The target was the N-terminal domain of bovine transcription elongation factor A protein 1 (TFIIS). Its site was a mostly helical surface, with hydrophobic patches bordered by charged side chains, and the binder was an antibody Fv.

Target sequence: DEVIRIAKKMDKMVQKKNAAGALDLLKELKNIPMTLELLQSTRIGMSVNAIRKQSTDEEVTSLAKSLIKSWKKLLDGP

Starting design: VH: QVQLVQSGAEVKKPGASVKVSCKASGYNSYYVNIHWVRQAPGQGLEWIGYIRMNDGEPYYNQKFKNRVTMTRDTSTSTAYMELSRLRSEDTAVYYCARDIRGLLPGGPYFDIWGQGTTLTVSS VL: DIQMTQSPSSLSASVGDRVTITCKASQSLLDYGSNLLNWYQQKPGKAPKLLIYAADDLESGVPSRFSGSGSGTDFTLTISPVQAEDFATYYCQQGLEPPLTFGAGTKLELK

A model of the two together, with the target as the first chain:
Amino acid sequence: DEVIRIAKKMDKMVQKKNAAGALDLLKELKNIPMTLELLQSTRIGMSVNAIRKQSTDEEVTSLAKSLIKSWKKLLDGP
Amino acid sequence: QVQLVQSGAEVKKPGASVKVSCKASGYNSYYVNIHWVRQAPGQGLEWIGYIRMNDGEPYYNQKFKNRVTMTRDTSTSTAYMELSRLRSEDTAVYYCARDIRGLLPGGPYFDIWGQGTTLTVSS
Amino acid sequence: DIQMTQSPSSLSASVGDRVTITCKASQSLLDYGSNLLNWYQQKPGKAPKLLIYAADDLESGVPSRFSGSGSGTDFTLTISPVQAEDFATYYCQQGLEPPLTFGAGTKLELK
Repeated sequence: DEVIRIAKKMDKMVQKKNAAGALDLLKELKNIPMTLELLQSTRIGMSVNAIRKQSTDEEVTSLAKSLIKSWKKLLDGP
Repeated sequence: QVQLVQSGAEVKKPGASVKVSCKASGYNSYYVNIHWVRQAPGQGLEWIGYIRMNDGEPYYNQKFKNRVTMTRDTSTSTAYMELSRLRSEDTAVYYCARDIRGLLPGGPYFDIWGQGTTLTVSS
Repeated sequence: DIQMTQSPSSLSASVGDRVTITCKASQSLLDYGSNLLNWYQQKPGKAPKLLIYAADDLESGVPSRFSGSGSGTDFTLTISPVQAEDFATYYCQQGLEPPLTFGAGTKLELK
């Protein structure tokens, strides 16, 4: 549910083209133990990627990309 | 390691059917789609369809929909594709491929492919 | 159906060269900020191998000498510098709508 709330906030940021606070949300996501079930049910990967594609802030895009890559490792193991 | 391992080569006569298997290992197959793509000798790649591994729901290219059946067995992490009423034009290498679209963005793209199964249809 | 046109059908290059391969879709592949165009490498007797997804995202483990660019209908795969192991056939593939379709392929031959 916390992941769903973050995804909804990110989707709003994408719609409004306003990335203020995106970095803080990405940092919150980094601290949440992600699972395949959460990735599938929340679609947070899509929300994070939309932020990555829209943002011009390198700190935001770098963290978003890093999260997406770390989440793929959950599927494929260590 | 992450891989898709397919069943061996098949030789069939026109009118017969073939069933190809695609076994996943090294990852949790429940969360992915398995697509089937074929390649006739000297030709390019042709998409046949996919199956969702979690619920077994298939989606077929209309070209094949009356001749193809895709199924899966969750206990063995194996997807199957059966093609019926074979003809010489079905001679090709058949690949299965993993699509992770439901988990991560940018898909469908095929990040892991099986080794291919050669089907020869001749009289 | 979305048609994918690749050019050239073949080309020759030396180790060290910069090579570009183009792919044109019959309609825009842009979907929710991402261009759903992928690139694969295929060597004889082997399955295709993913190089680039979503037009410009490099697949893990693929050397950075491979890059993708383009948007909408026009896309480019660039190999720079070409290495001996890069001779192969390259395919683009659209992921926007079924039936998923591939370009006819570009054969890269080492001089």

All structures and binding outcomes here were a model's predictions, presumably reasonable but never measured. Numbering is sequential along each chain, not an antibody scheme. Binder residues are labelled heavy or light, and all others are the target's.

Initially, the heavy chain covered L36, Q40, M46 and L75, while acidic light CDR2 residues paired with R52, K53 and K72. Each step was built on and compared with the reference, meaning the best design up to then.

Step 1 changed N to I at heavy position 28, L to F at heavy 104 and D to Y at heavy 111, which compromised predicted binding. Heavy F104 reached beyond K72 to L39, G45, I68 and W71, but heavy I28 left L36, and heavy Y111 traded the K72 salt bridge for contact with L75. The extra packing apparently could not repay those losses.

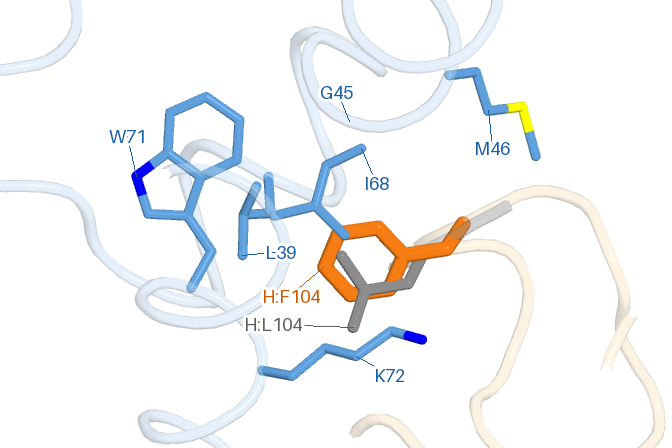
L to F at heavy 104 near I68, W71 and K72, with the old side chain gray, the new orange and target residues blue. Only one of the repeated predictions is pictured each time, with dashes for its possible hydrogen bonds; the text counts only contacts that most of the models share.

Benchmarked against the reference, step 2 (Y to M at heavy position 27, N to S at heavy 54, D to Y at light 56) ranked lower for predicted binding. Methionine only grazed L75 and D76, where the ring had rested, and light Y56 lost the K53 salt bridge. Light E59 also parted from K72, so weaker charge pairing may have contributed.

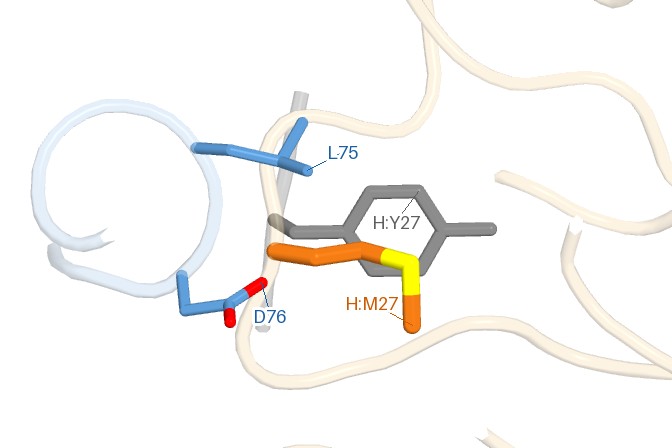
Y to M at heavy 27, beside L75 and D76.

Step 3 tried Y to F at heavy position 31, I to P at heavy 100 and L to F at light 30; modelled binding held about steady, and the reference stayed. Heavy F31 lost the hydroxyl's hydrogen bond to E37 but still lay against L36, E37 and Q40. Heavy P100 drew back from K72 and L75, and light F30 made no lasting contact.

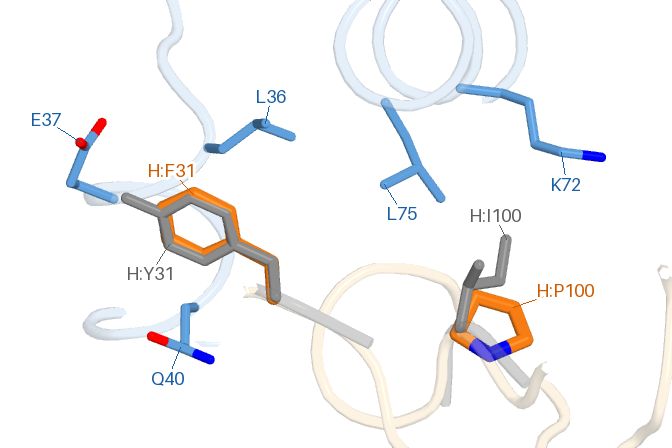
Y to F at heavy 31 and I to P at heavy 100, with L36, E37, K72 and L75.

In step 4, the expected effect on affinity of Y to F at heavy position 31, L to I at heavy 103 and G to Q at light 33 was beneficial. Heavy F31 kept its ring contacts, the differently branched heavy I103 added L39, and light Q33 reached V14 and A50, which glycine had not. Fuller packing plausibly helped, and all three substitutions entered the new reference.

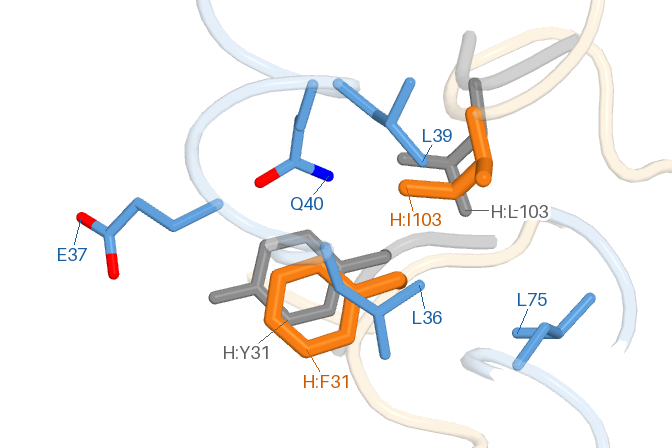
Y to F at heavy 31 and L to I at heavy 103, with L36, L39 and Q40.

When step 5 introduced L to M at heavy position 104, P to L at heavy 105 and Y to K at light 32, the prediction was far looser binding. Heavy M104 exchanged K72 for I68, heavy L105 left G45 and N49, and light K32 lost D11 and A50. Heavy I103 also slipped off Q40, suggesting a shifted loop.

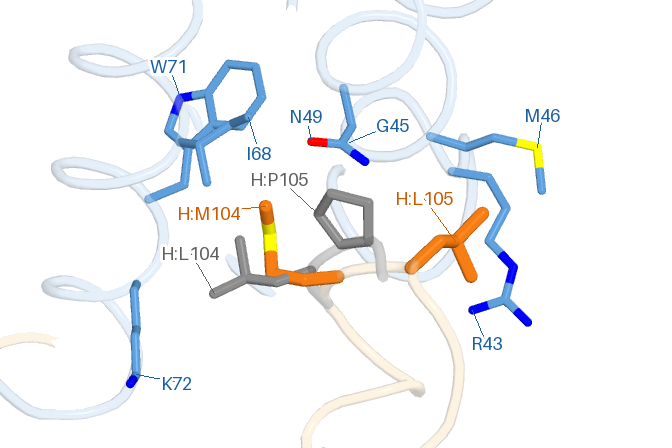
P to L at heavy 105 and L to M at heavy 104, with M46, N49, W71 and K72.

Incorporating M to Q at heavy position 53, R to F at heavy 101 and Y to R at light 32 in step 6 slightly boosted predicted affinity, making this the reference. Light R32 replaced a hydrogen bond to D11 with a salt bridge. Heavy F101 settled against M46, a good partner for an aromatic ring, and the backbones of heavy F101 and G102 bonded to R43. Either site could explain the gain; heavy Q53 stayed off the target.

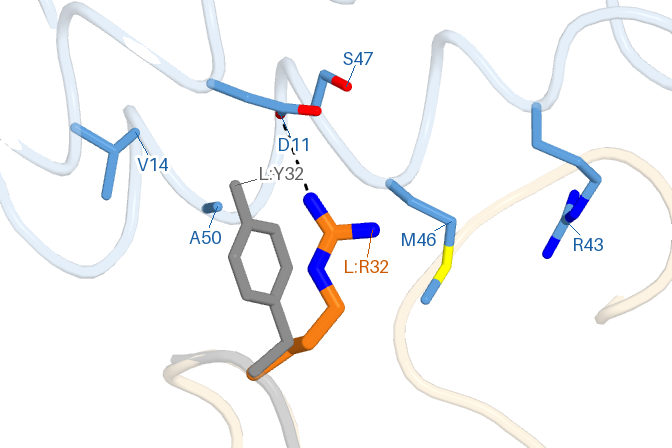
Y to R at light 32, with D11, M46, S47 and A50.

Step 7 made E to K at heavy position 57, D to S at heavy 99 and D to E at light 31, a set expected to compromise binding. None of these positions had stable target contacts before or after. The heavy backbone bonds to R43 disappeared, so the harm may have been indirect.

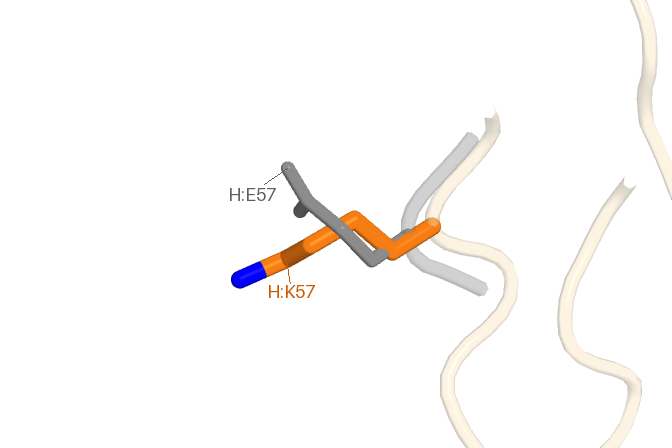
E to K at heavy 57, with no target residue close enough to draw.

Against the reference, step 8 (N to E at heavy position 33, D to S at heavy 99, D to E at light 31) ranked about equally for predicted binding and was not kept. Again, none engaged the target. The overlap with step 7 pointed to heavy K57 as the likelier problem there, though direct contacts did not explain why.

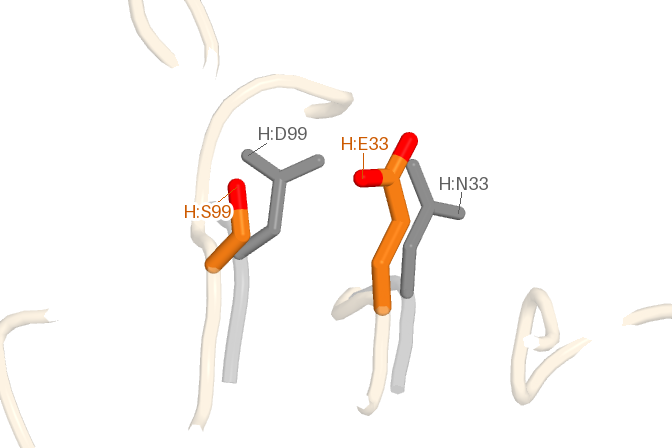
N to E at heavy 33 and D to S at heavy 99, with no target residue in drawing range.

Step 9 tried N to M at heavy position 28, V to K at heavy 32 and S to Y at light 34; modelled binding dropped sharply. Previously, heavy N28 had touched L36, heavy V32 had leaned on L75, and light S34 had hydrogen-bonded to N49. The variant could not be placed reliably, leaving a charge beside L75 or crowding near N49 as guesses at the cause.

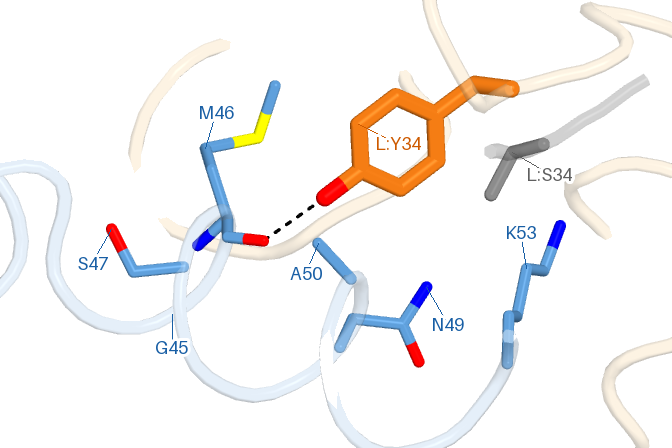
S to Y at light 34, with M46, N49 and A50.

For step 10, the computed effect of Y to M at heavy position 27, N to V at heavy 28 and F to V at heavy 31 was detrimental. Heavy V28 preserved the L36 contact and a backbone bond to L75. However, heavy M27 merely brushed L75 and heavy V31 fell short of E37 and Q40, suggesting that the broad rings were missed.

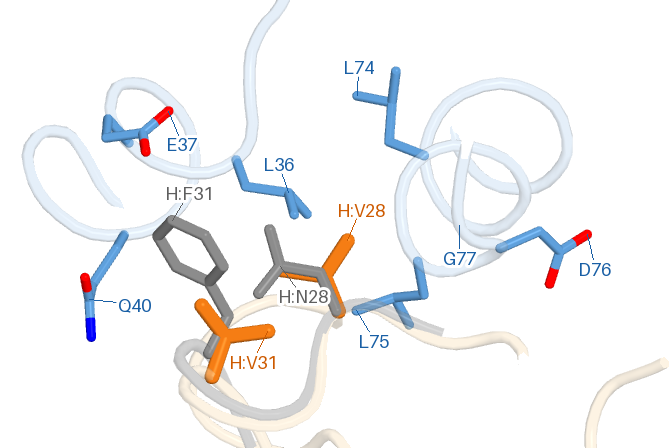
N to V at heavy 28 and F to V at heavy 31, with L36, E37, Q40 and L75.

With Y to M at heavy position 27, R to K at heavy 98 and D to E at light 57, step 11 gave much looser predicted binding. Light E57 retained the bridges to R52 and K53. The trouble more likely lay with heavy K98, which lost D76 despite keeping its charge, and heavy M27, again loose against L75.

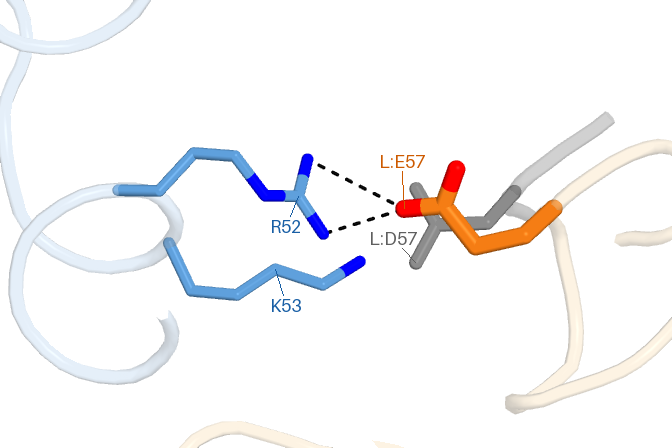
D to E at light 57, with R52 and K53.

Incorporating F to Y at heavy position 31, N to S at heavy 54 and I to L at heavy 103 in step 12 reduced predicted affinity. Heavy Y31 and L103 kept their predecessors' partners, and heavy S54 lost only a glancing touch on Q40. These local contacts explained little, although heavy F101 also came away from R43 and M46.

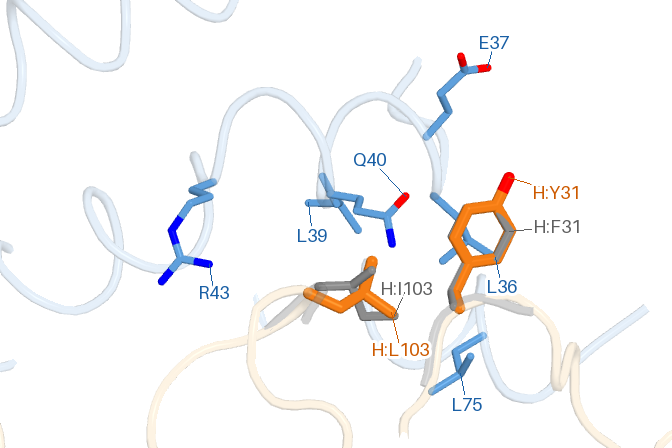
I to L at heavy 103 and F to Y at heavy 31, with L36, L39 and Q40.

Step 13 changed F to G at heavy position 101, I to L at heavy 103 and P to Y at heavy 105, leaving predicted binding essentially untouched and the reference in place. Glycine gave up R43 and M46, leucine matched isoleucine's contacts, and tyrosine held N49 and I68 but not G45 or M46. New contacts from heavy N54 to Q40 and light Q33 to V14 and Q54 may have compensated.

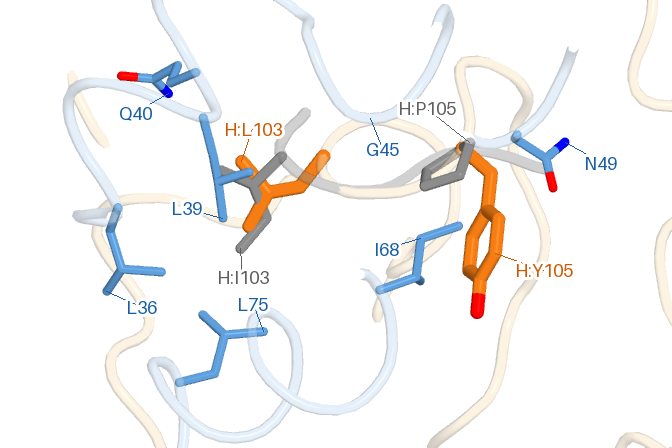
I to L at heavy 103 and P to Y at heavy 105, with L39, Q40, N49 and I68.

Compared with the reference, step 14 (D to N at heavy position 55, I to P at heavy 100, D to E at light 31) ranked slightly higher for predicted binding and replaced it. Proline only skimmed L75, where isoleucine had met both K72 and L75, and the other two stayed clear of the target. The benefit was perhaps indirect, as heavy R98 gained L75, heavy I103 moved from L75 to L36, and light R32 bonded to S47.

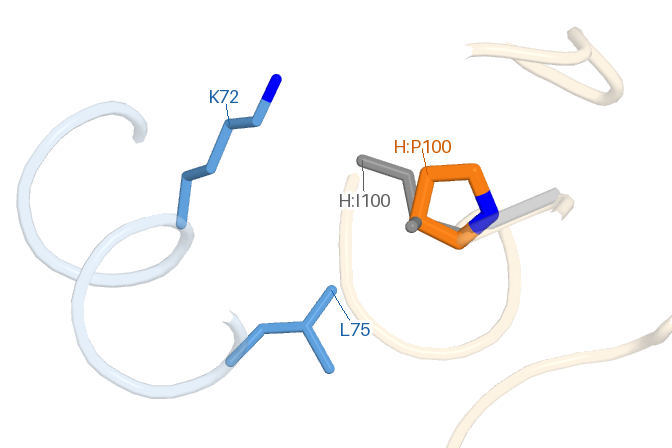
I to P at heavy 100, with K72 and L75.

Step 15 tried F to I at heavy position 31, I to S at heavy 103 and Q to W at light 33; modelled binding fell steeply. Heavy I31 lost E37, heavy S103 swapped packing against L36, L39 and Q40 for a hydrogen bond to Q40, and light W33 met V14 instead of A50. A small polar side chain was probably poor cover for the target's leucines.

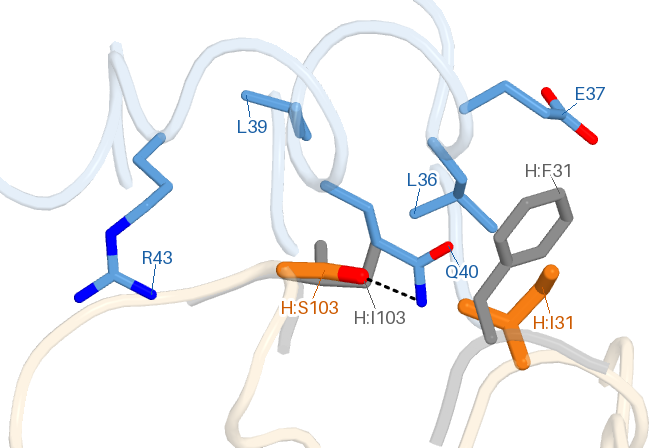
F to I at heavy 31 and I to S at heavy 103, with L36, L39 and Q40.

In step 16, the expected effect of R to N at heavy position 98, I to E at heavy 103 and Q to L at light 33 was strongly detrimental. Heavy N98 lost L75 and the D76 salt bridge, and light L33 left A50 for V14 and Q54. Heavy E103 paired with R43, but gave up L36 and put a charge beside L39, which was plausibly costly.

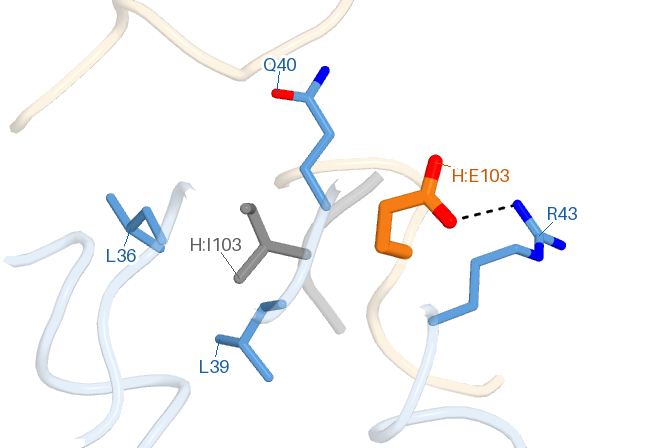
I to E at heavy 103, with L36, L39, Q40 and R43.

When step 17 restored starting residues through F to Y at heavy position 31, F to R at heavy 101 and Q to G at light 33, predicted binding loosened. Heavy R101 kept the backbone bond to R43 but lost M46, and light G33 lost A50. Heavy Y31 regained its hydrogen bond to E37, apparently too little to offset the missing packing.

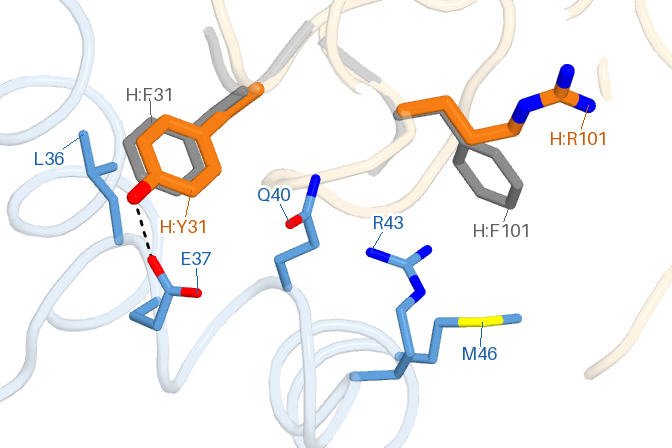
F to Y at heavy 31 and F to R at heavy 101, with E37, R43 and M46.

Incorporating F to Y at heavy position 31, P to V at heavy 100 and Q to G at light 33 in step 18 greatly reduced predicted affinity. Heavy V100 sat against L75, but heavy Y27 and V32 both lost that residue, and light G33 left the target. Rearrangement around L75 may have mattered, though bulk alone was an unlikely cause, since the larger isoleucine had been tolerated at heavy 100.

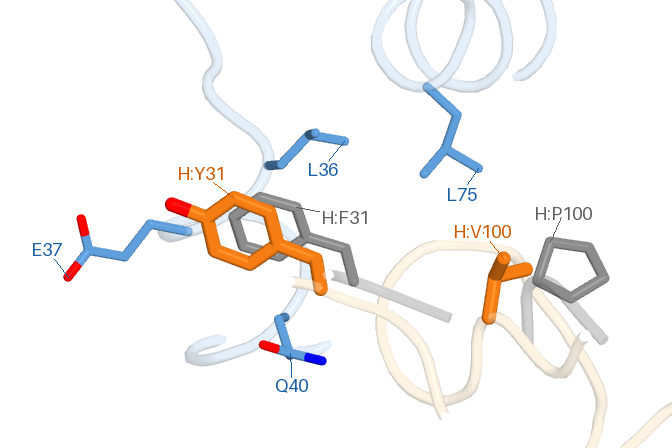
F to Y at heavy 31 and P to V at heavy 100, with L36, Q40 and L75.

Step 19 made F to Y at heavy position 31, F to G at heavy 101 and Q to G at light 33, which was predicted to compromise binding. Heavy Y31 bonded to E37, but the glycines surrendered R43, M46 and A50. Heavy G101 had been tolerated in step 13, so its cost, if any, probably depended on the accompanying substitutions.

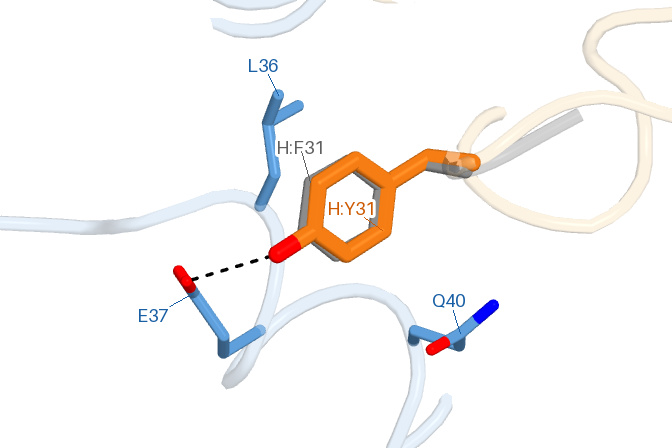
F to Y at heavy 31, with L36, E37 and Q40.

The best design overall came from step 14 and carried the substitutions of steps 4, 6 and 14. It ranked far above the start for predicted binding, with a confidently modelled interface.

Final design: VH: QVQLVQSGAEVKKPGASVKVSCKASGYNSYFVNIHWVRQAPGQGLEWIGYIRQNNGEPYYNQKFKNRVTMTRDTSTSTAYMELSRLRSEDTAVYYCARDPFGILPGGPYFDIWGQGTTLTVSS VL: DIQMTQSPSSLSASVGDRVTITCKASQSLLERQSNLLNWYQQKPGKAPKLLIYAADDLESGVPSRFSGSGSGTDFTLTISPVQAEDFATYYCQQGLEPPLTFGAGTKLELK

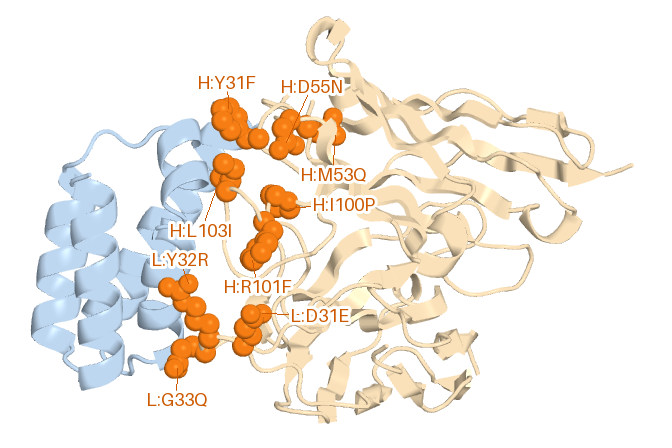
The final complex, with the target pale blue, the binder pale orange and side chains that differ from the start as orange spheres.

Because substitutions always came in groups, the preferences at single positions remained inferences. The predictions favored hydrophobic cover for L36, L39 and Q40, from F at heavy 31 and I at heavy 103, and for L75, from heavy Y27 and V32. They also favored heavy F101 against M46 with the nearby backbone bonded to R43, heavy L104 against W71 and K72, and light Q33 over A50. Proline suited heavy 100 and 105, though neither position strictly required it.

Around that core, the predictions favored complementary polar groups: arginines at heavy 98 for D76 and light 32 for D11, a small hydrogen-bonding residue at light 34 for N49, and acids at light 56, 57 and 59 and heavy 111 for R52, K53 and K72. They disfavored sets that removed the rings at heavy 27 or 31, put polar or charged residues at heavy 32 or 103, or replaced heavy R98, heavy D111 or light D56, even when new contacts appeared in exchange.